Interviewer: The target is a HicB family protein from Cyanophyceae, possibly just one domain of it: MLTYKGYTGNIEIDLDTGILFGRVLDIKDVITFQGQTVEEARQEFYNSIDDYLEFCEELGETPEQPLADQLTFQKTP

The starting antibody Fv, with heavy chain (HC) and light chain (LC) each numbered sequentially, is: VH: QVQLQESGPGLVAPSQSLSITCTVSGFSLSTSKVNWVRQPPGKGLEWLGMIDQDGKTYYNSALKSRLSISKDNSKSQVFLKMNSLHTDDTARYYCARTRLSAMFYWGQGTTLTVSS VL: DIVLTQSPASLSASVGETVTITCRASGNVFNVLAWYQQKQGKSPQLLVYYAATLADGVPSRFSGSGSGTQYSLKINSLQPDDFGSYYCQHNLLSIATFGGGTKLEIK

Co-folded model of the target and the binder:
Amino acid sequence: MLTYKGYTGNIEIDLDTGILFGRVLDIKDVITFQGQTVEEARQEFYNSIDDYLEFCEELGETPEQPLADQLTFQKTP
Amino acid sequence: QVQLQESGPGLVAPSQSLSITCTVSGFSLSTSKVNWVRQPPGKGLEWLGMIDQDGKTYYNSALKSRLSISKDNSKSQVFLKMNSLHTDDTARYYCARTRLSAMFYWGQGTTLTVSS
Amino acid sequence: DIVLTQSPASLSASVGETVTITCRASGNVFNVLAWYQQKQGKSPQLLVYYAATLADGVPSRFSGSGSGTQYSLKINSLQPDDFGSYYCQHNLLSIATFGGGTKLEIK
Repeated sequence: MLTYKGYTGNIEIDLDTGILFGRVLDIKDVITFQGQTVEEARQEFYNSIDDYLEFCEELGETPEQPLADQLTFQKTP
Repeated sequence: QVQLQESGPGLVAPSQSLSITCTVSGFSLSTSKVNWVRQPPGKGLEWLGMIDQDGKTYYNSALKSRLSISKDNSKSQVFLKMNSLHTDDTARYYCARTRLSAMFYWGQGTTLTVSS
Repeated sequence: DIVLTQSPASLSASVGETVTITCRASGNVFNVLAWYQQKQGKSPQLLVYYAATLADGVPSRFSGSGSGTQYSLKINSLQPDDFGSYYCQHNLLSIATFGGGTKLEIK
């Protein structure tokens, strides 16, 4: 599990190709990343988060806050 | 306002080289991926290559030997160079910004004619 | 390199009809597949990314679906403004490829 600036991401491996792929968890937007090595996938995860945050700023939108969702989950219904 | 604008020579003779510039505004090249895509008249889109935020380049394997992509972050410019031009390279050339693994923002394109 | 095969290459339809365009990939693209619309004389515009996520401002009568190697774009209740060309595109390991395109014409 990857973490960066309060976001978390999963990595999975495709056994046929060896490609690592993942997505950012616990947000509505779809942010994905890929790599041929763990180091590449990690760097693409960082880059995808930075691009997402810059894009939100360009549009004047507030980025989703995964920490708020995590805190809400701790208080089960 | 995110904008991309292509500029190039318009007309070039065969065997010469192409140089096209993509000037961007409203976003930083230090955090962005920019693609080059072309479209011959009446035909489909063809991806040429991409330069990432760190300056690493990726190319269409069929064209790699003739292509070079570079950028100048301080000038907000991305450059496409193509050597050994053929009449088949006649096309509209676009630059486009990647977001979320898709090309969300496109320039207007600039037409290159390679005339023998 | 992954090859995308679009079908049909051209399609004639009337306003109000529903059409489906398909895109088959030569290998798994992990849902990293986008659809673009291009009207004559204009730049392409993004419709769908990550196989099924509509881009902002795109009408809900457009929908994307699929996984693995098989993907589709569906346009419900065609409007006059929907006629033009459609392209699928993958982006795997920073390499992109477009499908051959589908020209949607008014009947």

Designer: Every structure and effect here comes from computed predictions, not from measurement.

Interviewer: Take S to R at position 28 and K to N at position 33, both HC. Worth it?

Designer: Probably not; binding is predicted to fall. R28 trades a backbone hydrogen bond to target E54 for a salt bridge, but N33 loses the lysine's salt bridge to target E44 and finds no replacement. That loss may outweigh the new charge pair.

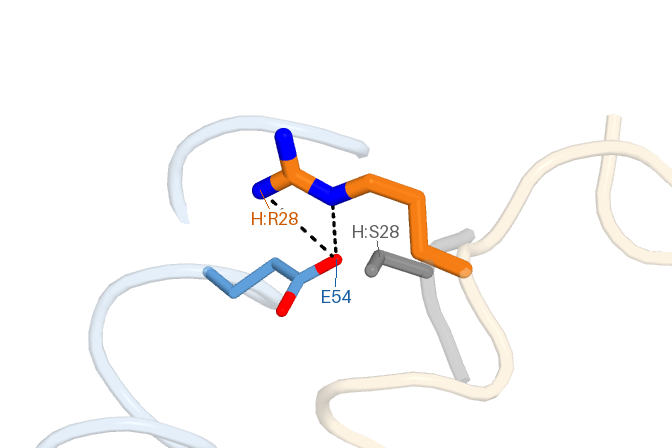
HC S to R at position 28 beside target E54, with the old side chain gray, the new one orange and target residues blue. In every panel, a dashed line is a polar contact in that particular model; the text counts only contacts that most of the models share.

Interviewer: Would S to Q at position 101 with Y to F at position 105, both HC, bind less well than the baseline?

Designer: No, it is predicted to bind better, and becomes the baseline. S101 only grazes target T32, while the longer glutamine hydrogen-bonds to that strand residue, backbone included. F105 still rests on target F55. HC S28 and T31 lose hydrogen bonds to target E54, and neither mutation can take sole credit.

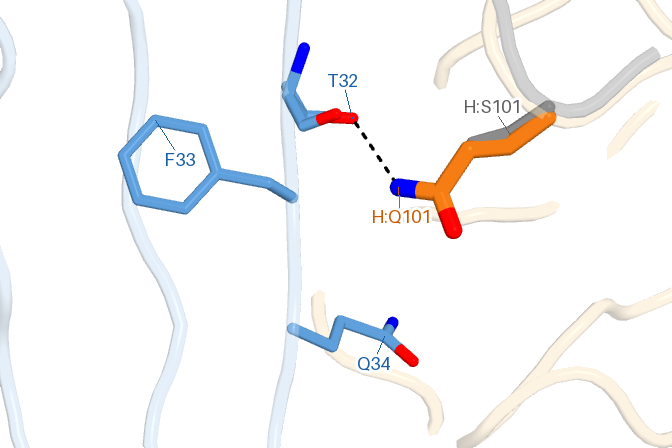
HC S to Q at position 101, with target T32, F33 and Q34.

Interviewer: Is Q to G at HC position 101 an improvement?

Designer: No, it's predicted to be on par, so Q101 stays. Glycine drops the hydrogen bonds to target T32, while HC R99 gains packing against target D51. Those bonds seem dispensable.

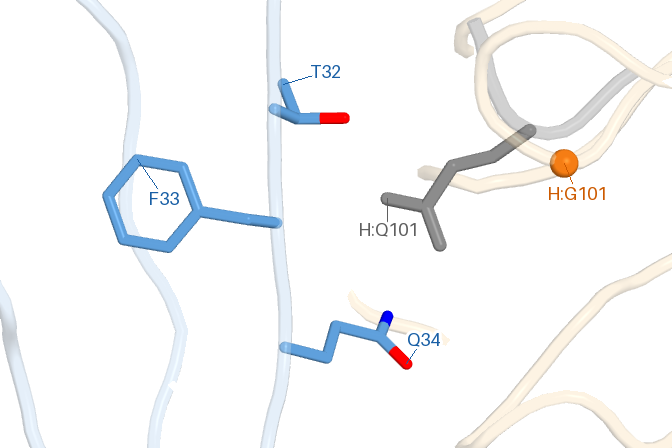
HC Q to G at position 101, with target T32, F33 and Q34.

Interviewer: Could T to V at HC position 31 cost some grip?

Designer: No, the modelled grip holds, and the baseline stands. These similarly shaped side chains both lean on target E54, so the hydroxyl apparently adds little.

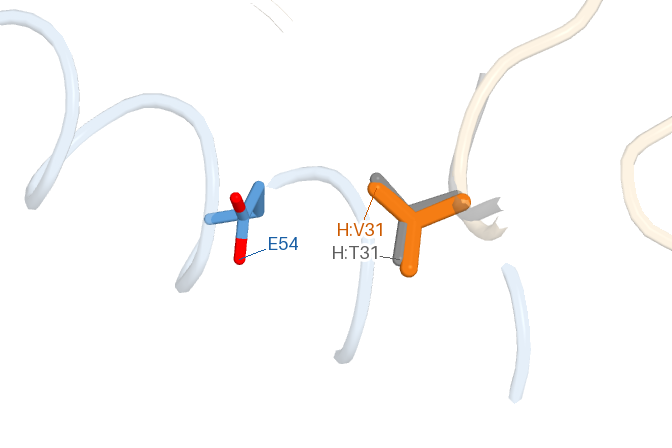
HC T to V at position 31, with target E54.

Interviewer: Up, down or flat for R to G at position 99 with F to Y at position 105, both HC?

Designer: Down, in the prediction. R99 forms a salt bridge with target D51 and lies against target F55; glycine just brushes D51. Y105 keeps the F55 contact. New packing by HC V2 and F27 on target E58, and HC F104 on F55, seems not to compensate.

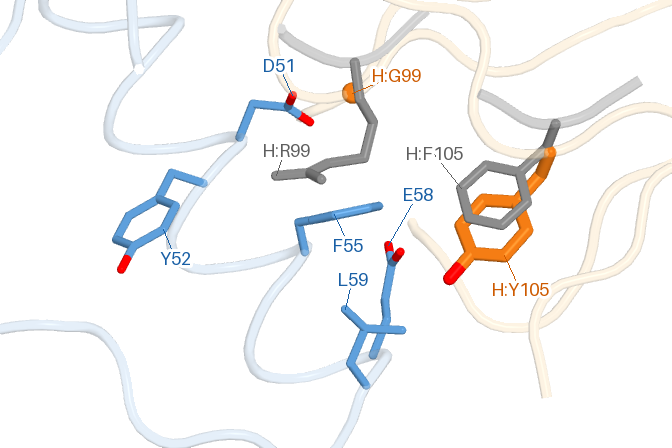
HC R to G at position 99 and F to Y at position 105, with target D51, F55 and E58.

Interviewer: How about R to Y at HC position 97 with V to R at LC position 29? Worthwhile?

Designer: Probably not; a large drop is predicted. Y97 hydrogen-bonds to target D51 and meets F55, but gives up the salt bridge to E58. R29 loses valine's faint touch on target Q34, and LC D56 ends up near the like-charged target E61. Removing a positive charge beside an acidic helix is a plausible cause.

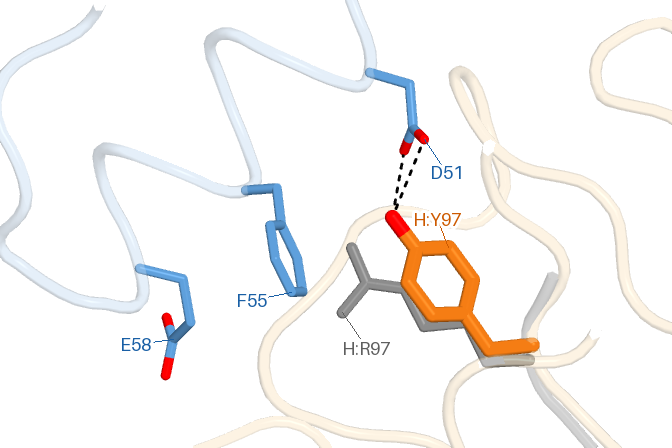
HC R to Y at position 97, with target D51, F55 and E58.

Interviewer: Would Q to F at HC position 101 with L to Y at LC position 92 weaken binding?

Designer: Yes, by a lot in the model. F101 replaces hydrogen bonds with packing along target T32, F33 and Q34. Y92 keeps leucine's contact with target I19, but LC F30 loses its own. Hydrogen bonds to target E54 return, yet the two rings may crowd the strands.

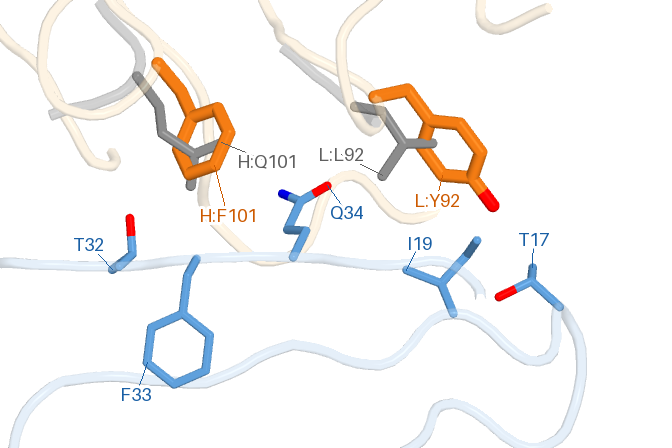
HC Q to F at position 101 and LC L to Y at position 92, with target I19, T32, F33 and Q34.

Interviewer: Does T to Y at HC position 31 with L to Y at LC position 93 improve things?

Designer: No, it's a big predicted step backward. Y31 adds target D50 to its E54 contact. L93 nestles against target I19, Q34, G35 and Q36, with a backbone hydrogen bond to Q34; tyrosine keeps only I19 and Q36. LC L92 also leaves I19, and HC Q101 loses its bond to the target T32 backbone, suggesting a disturbed fit.

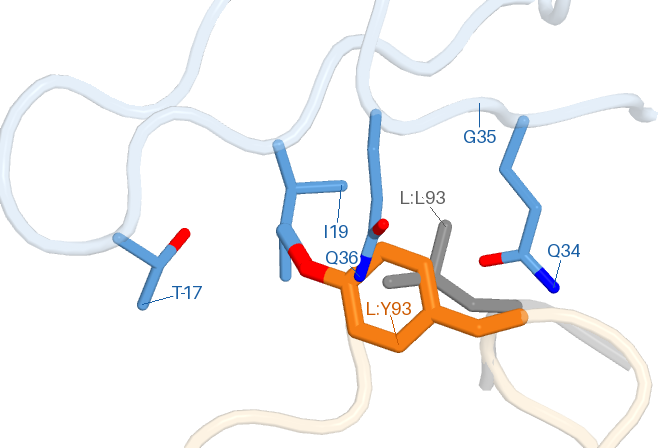
LC L to Y at position 93, with target I19, Q34, G35 and Q36.

Interviewer: Could Q to L at HC position 101 with Y to W at LC position 50 loosen the grip?

Designer: Yes, the predicted grip loosens. L101 cannot make glutamine's hydrogen bonds and only skims target T32 and Q34. W50 covers target V30 and T32, as tyrosine does. LC F30 loses packing on target I19, and LC L93 on Q34, so the added bulk may shift the light chain.

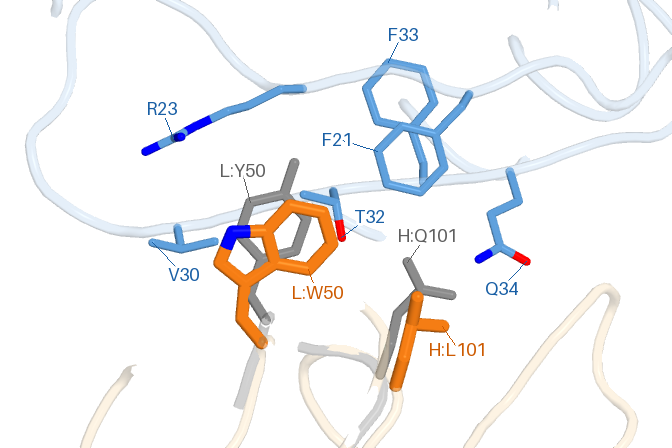
HC Q to L at position 101 and LC Y to W at position 50, with target V30, T32 and Q34.

Interviewer: G to R at HC position 26 with L to F at LC position 93: up, down or flat?

Designer: Down, as computed. R26, like glycine, hardly reaches target E58. F93 keeps leucine's packing partners but loses the backbone bond to target Q34. LC L92 moves from target I19 to Q34, and HC Q101 loses its bond to the T32 backbone.

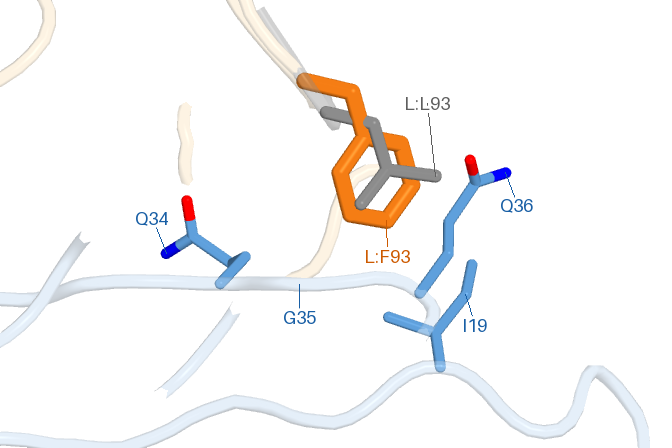
LC L to F at position 93, with target I19, Q34, G35 and Q36.

Interviewer: Is L to Y at HC position 100 worth making?

Designer: Not for binding; no change is expected, so leucine stays. The ring keeps target I31 and adds V30. HC Q101 gains packing on target Q34 but loses its bond to the T32 backbone, perhaps an even trade.

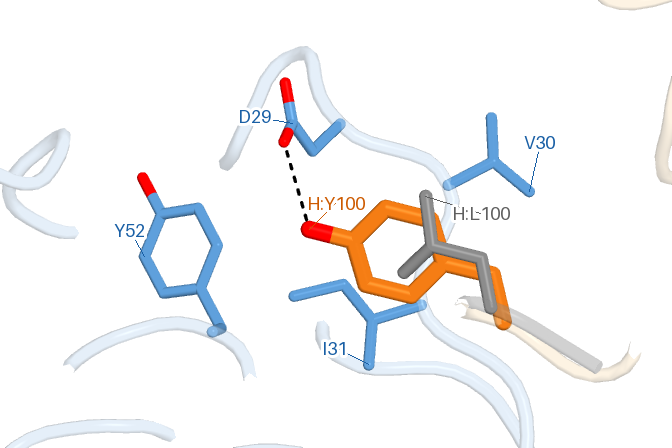
HC L to Y at position 100, with target V30 and I31.

Interviewer: Would Y to L at position 50 with L to G at position 93, both LC, bind less well?

Designer: Yes, far less well, in the prediction. L50 keeps target V30 but loses T32. G93 makes backbone hydrogen bonds to target Q34 and Q36, yet all of leucine's packing goes, and LC F30 leaves target I19. New salt bridges from HC R97 and R99 to the target's helix apparently cannot replace that cover.

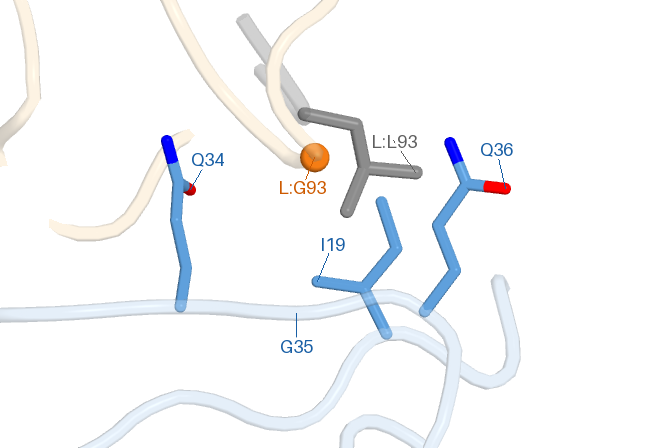
LC L to G at position 93, with target I19, Q34, G35 and Q36.

Interviewer: Is L to F at LC position 93 an improvement on its own?

Designer: No, predicted binding falls sharply. Again the bond to target Q34 goes, LC L92 slides off target I19, and HC Q101 loses its bond to the T32 backbone. This mutation alone is enough, probably because a rigid ring fits less snugly than leucine. The contacts don't explain the milder drop alongside HC R26.

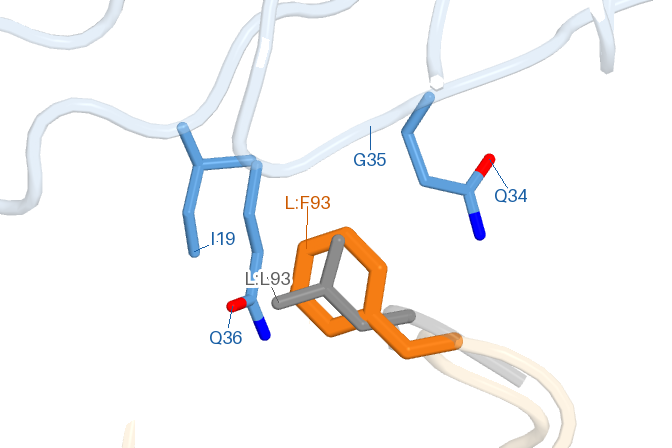
LC L to F at position 93, with target I19, Q34, G35 and Q36.

Interviewer: Could R to T at HC position 99 cost some grip?

Designer: No, the predicted grip tightens, making this the baseline. Threonine swaps the salt bridge to target D51 for a hydrogen bond and still packs against F55. HC S28 and T31 regain bonds to target E54 and HC V2 meets E58, though HC Q101 loses one bond to T32. A compact side chain may let the helix settle closer while keeping contacts that glycine lacks.

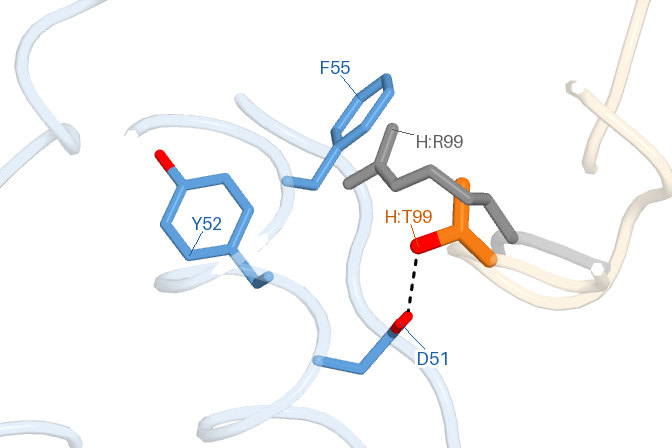
HC R to T at position 99, with target D51, Y52 and F55.

Interviewer: Up, down or flat for T to A at position 98 with F to G at position 105, both HC?

Designer: Down, by prediction. Either residue at 98 scarcely meets target D51, whereas G105 removes a ring from target F55. That lost aromatic packing is the likelier cause, although HC Q101 also loses a hydrogen bond to target Q34.

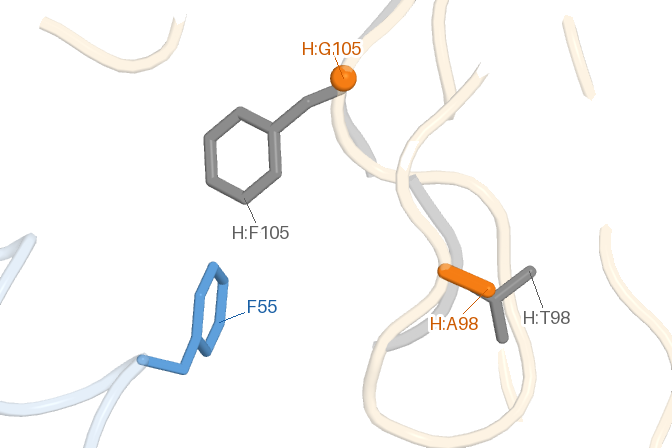
HC T to A at position 98 and F to G at position 105, with target F55.

Interviewer: Any value in G to A at position 26 with T to V at position 31, both HC?

Designer: Not for binding; no change is expected, and neither is kept. Position 26 stays at the fringe of target E58. V31 exchanges a hydrogen bond to target E54 for packing, and HC L100 loses a backbone bond to target D51, with no evident cost.

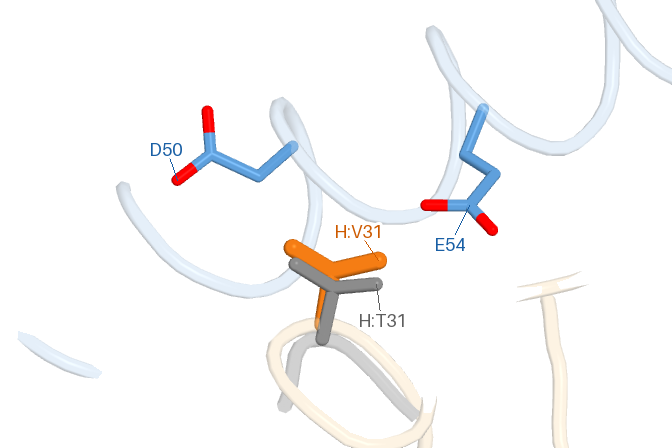
HC T to V at position 31, with target D50 and E54.

Interviewer: Would D to K at HC position 52 with F to W at LC position 30 bind less well?

Designer: No, it is expected to bind better, and becomes the baseline. D52 has no stable contact, while lysine joins HC K33 in pairing with target E44. W30 keeps target D14 and F21, trades I19 for E12 and I13, and hydrogen-bonds to D14, which phenylalanine's ring cannot do. Either mutation could offset the contacts HC L100 loses with target D51 and Y52.

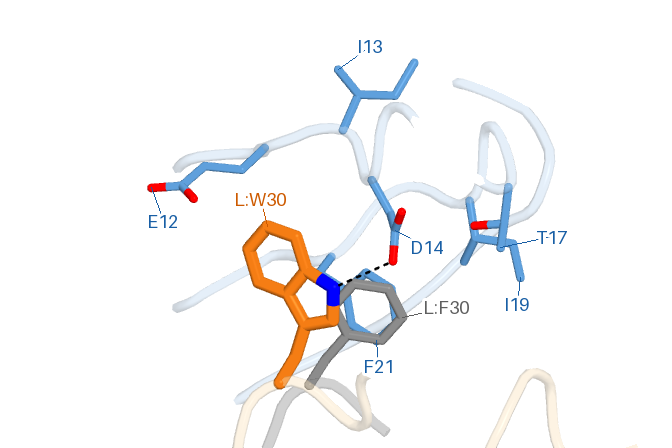
LC F to W at position 30, with target E12, I13, D14, I19 and F21.

Interviewer: Is T to N at LC position 53 an improvement?

Designer: No, it's predicted to be level, so threonine stays. Both skim target V30, and asparagine also grazes D29. LC Y49 gains a hydrogen bond to D29, apparently worth little at this edge.

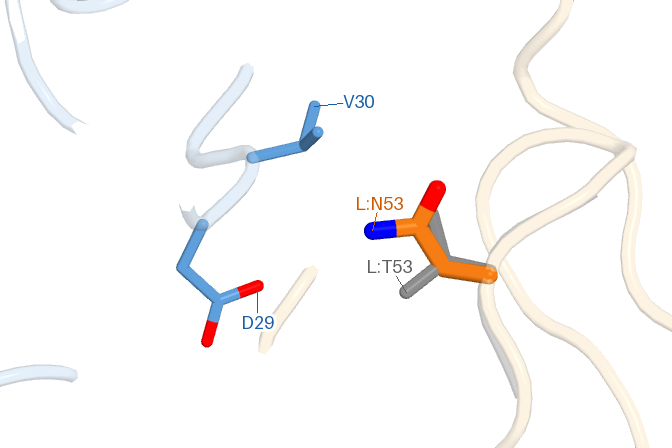
LC T to N at position 53, with target D29 and V30.

Interviewer: Which design comes out best?

Designer: The one carrying HC K52, T99, Q101 and F105 with LC W30. It is predicted to bind far better than the start, with a confidently modelled interface: VH: QVQLQESGPGLVAPSQSLSITCTVSGFSLSTSKVNWVRQPPGKGLEWLGMIKQDGKTYYNSALKSRLSISKDNSKSQVFLKMNSLHTDDTARYYCARTTLQAMFFWGQGTTLTVSS VL: DIVLTQSPASLSASVGETVTITCRASGNVWNVLAWYQQKQGKSPQLLVYYAATLADGVPSRFSGSGSGTQYSLKINSLQPDDFGSYYCQHNLLSIATFGGGTKLEIK

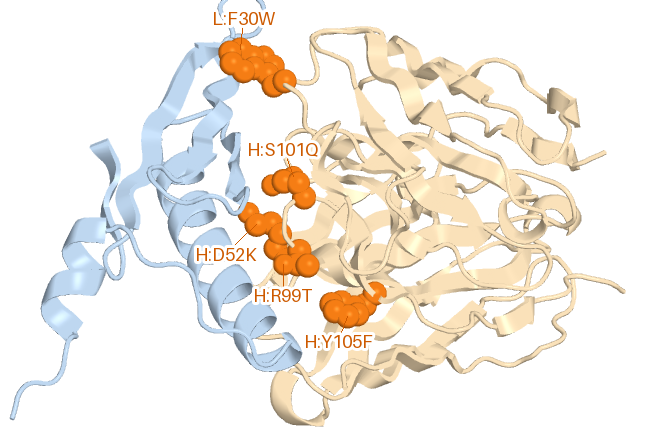
The final complex, with the target pale blue, the binder pale orange and side chains that differ from the start as orange spheres.

Interviewer: So what does this target want from a binder?

Designer: Along its acidic helix, the predictions favor positive HC side chains: K33 and K52 at target E44, and R97 at D51 and E58. HC position 99 does better with small, polar threonine, and target F55 suits aromatic cover from HC F104 and F105.

On the target's strands, they favor LC L93 against I19 and Q34 to Q36, with its backbone hydrogen bond, LC L92 beside it, LC Y50 over V30 and T32, and LC W30 at D14 and F21. Much of this rests on paired mutations; the single-mutation evidence is clearest for HC T99 and LC L93.

HC positions 31 and 100 and LC position 53 tolerate the replacements tried. The predictions argue against a ring or glycine at LC position 93, bulky additions around HC position 101, and stripping away HC K33, R97 or the ring at 105.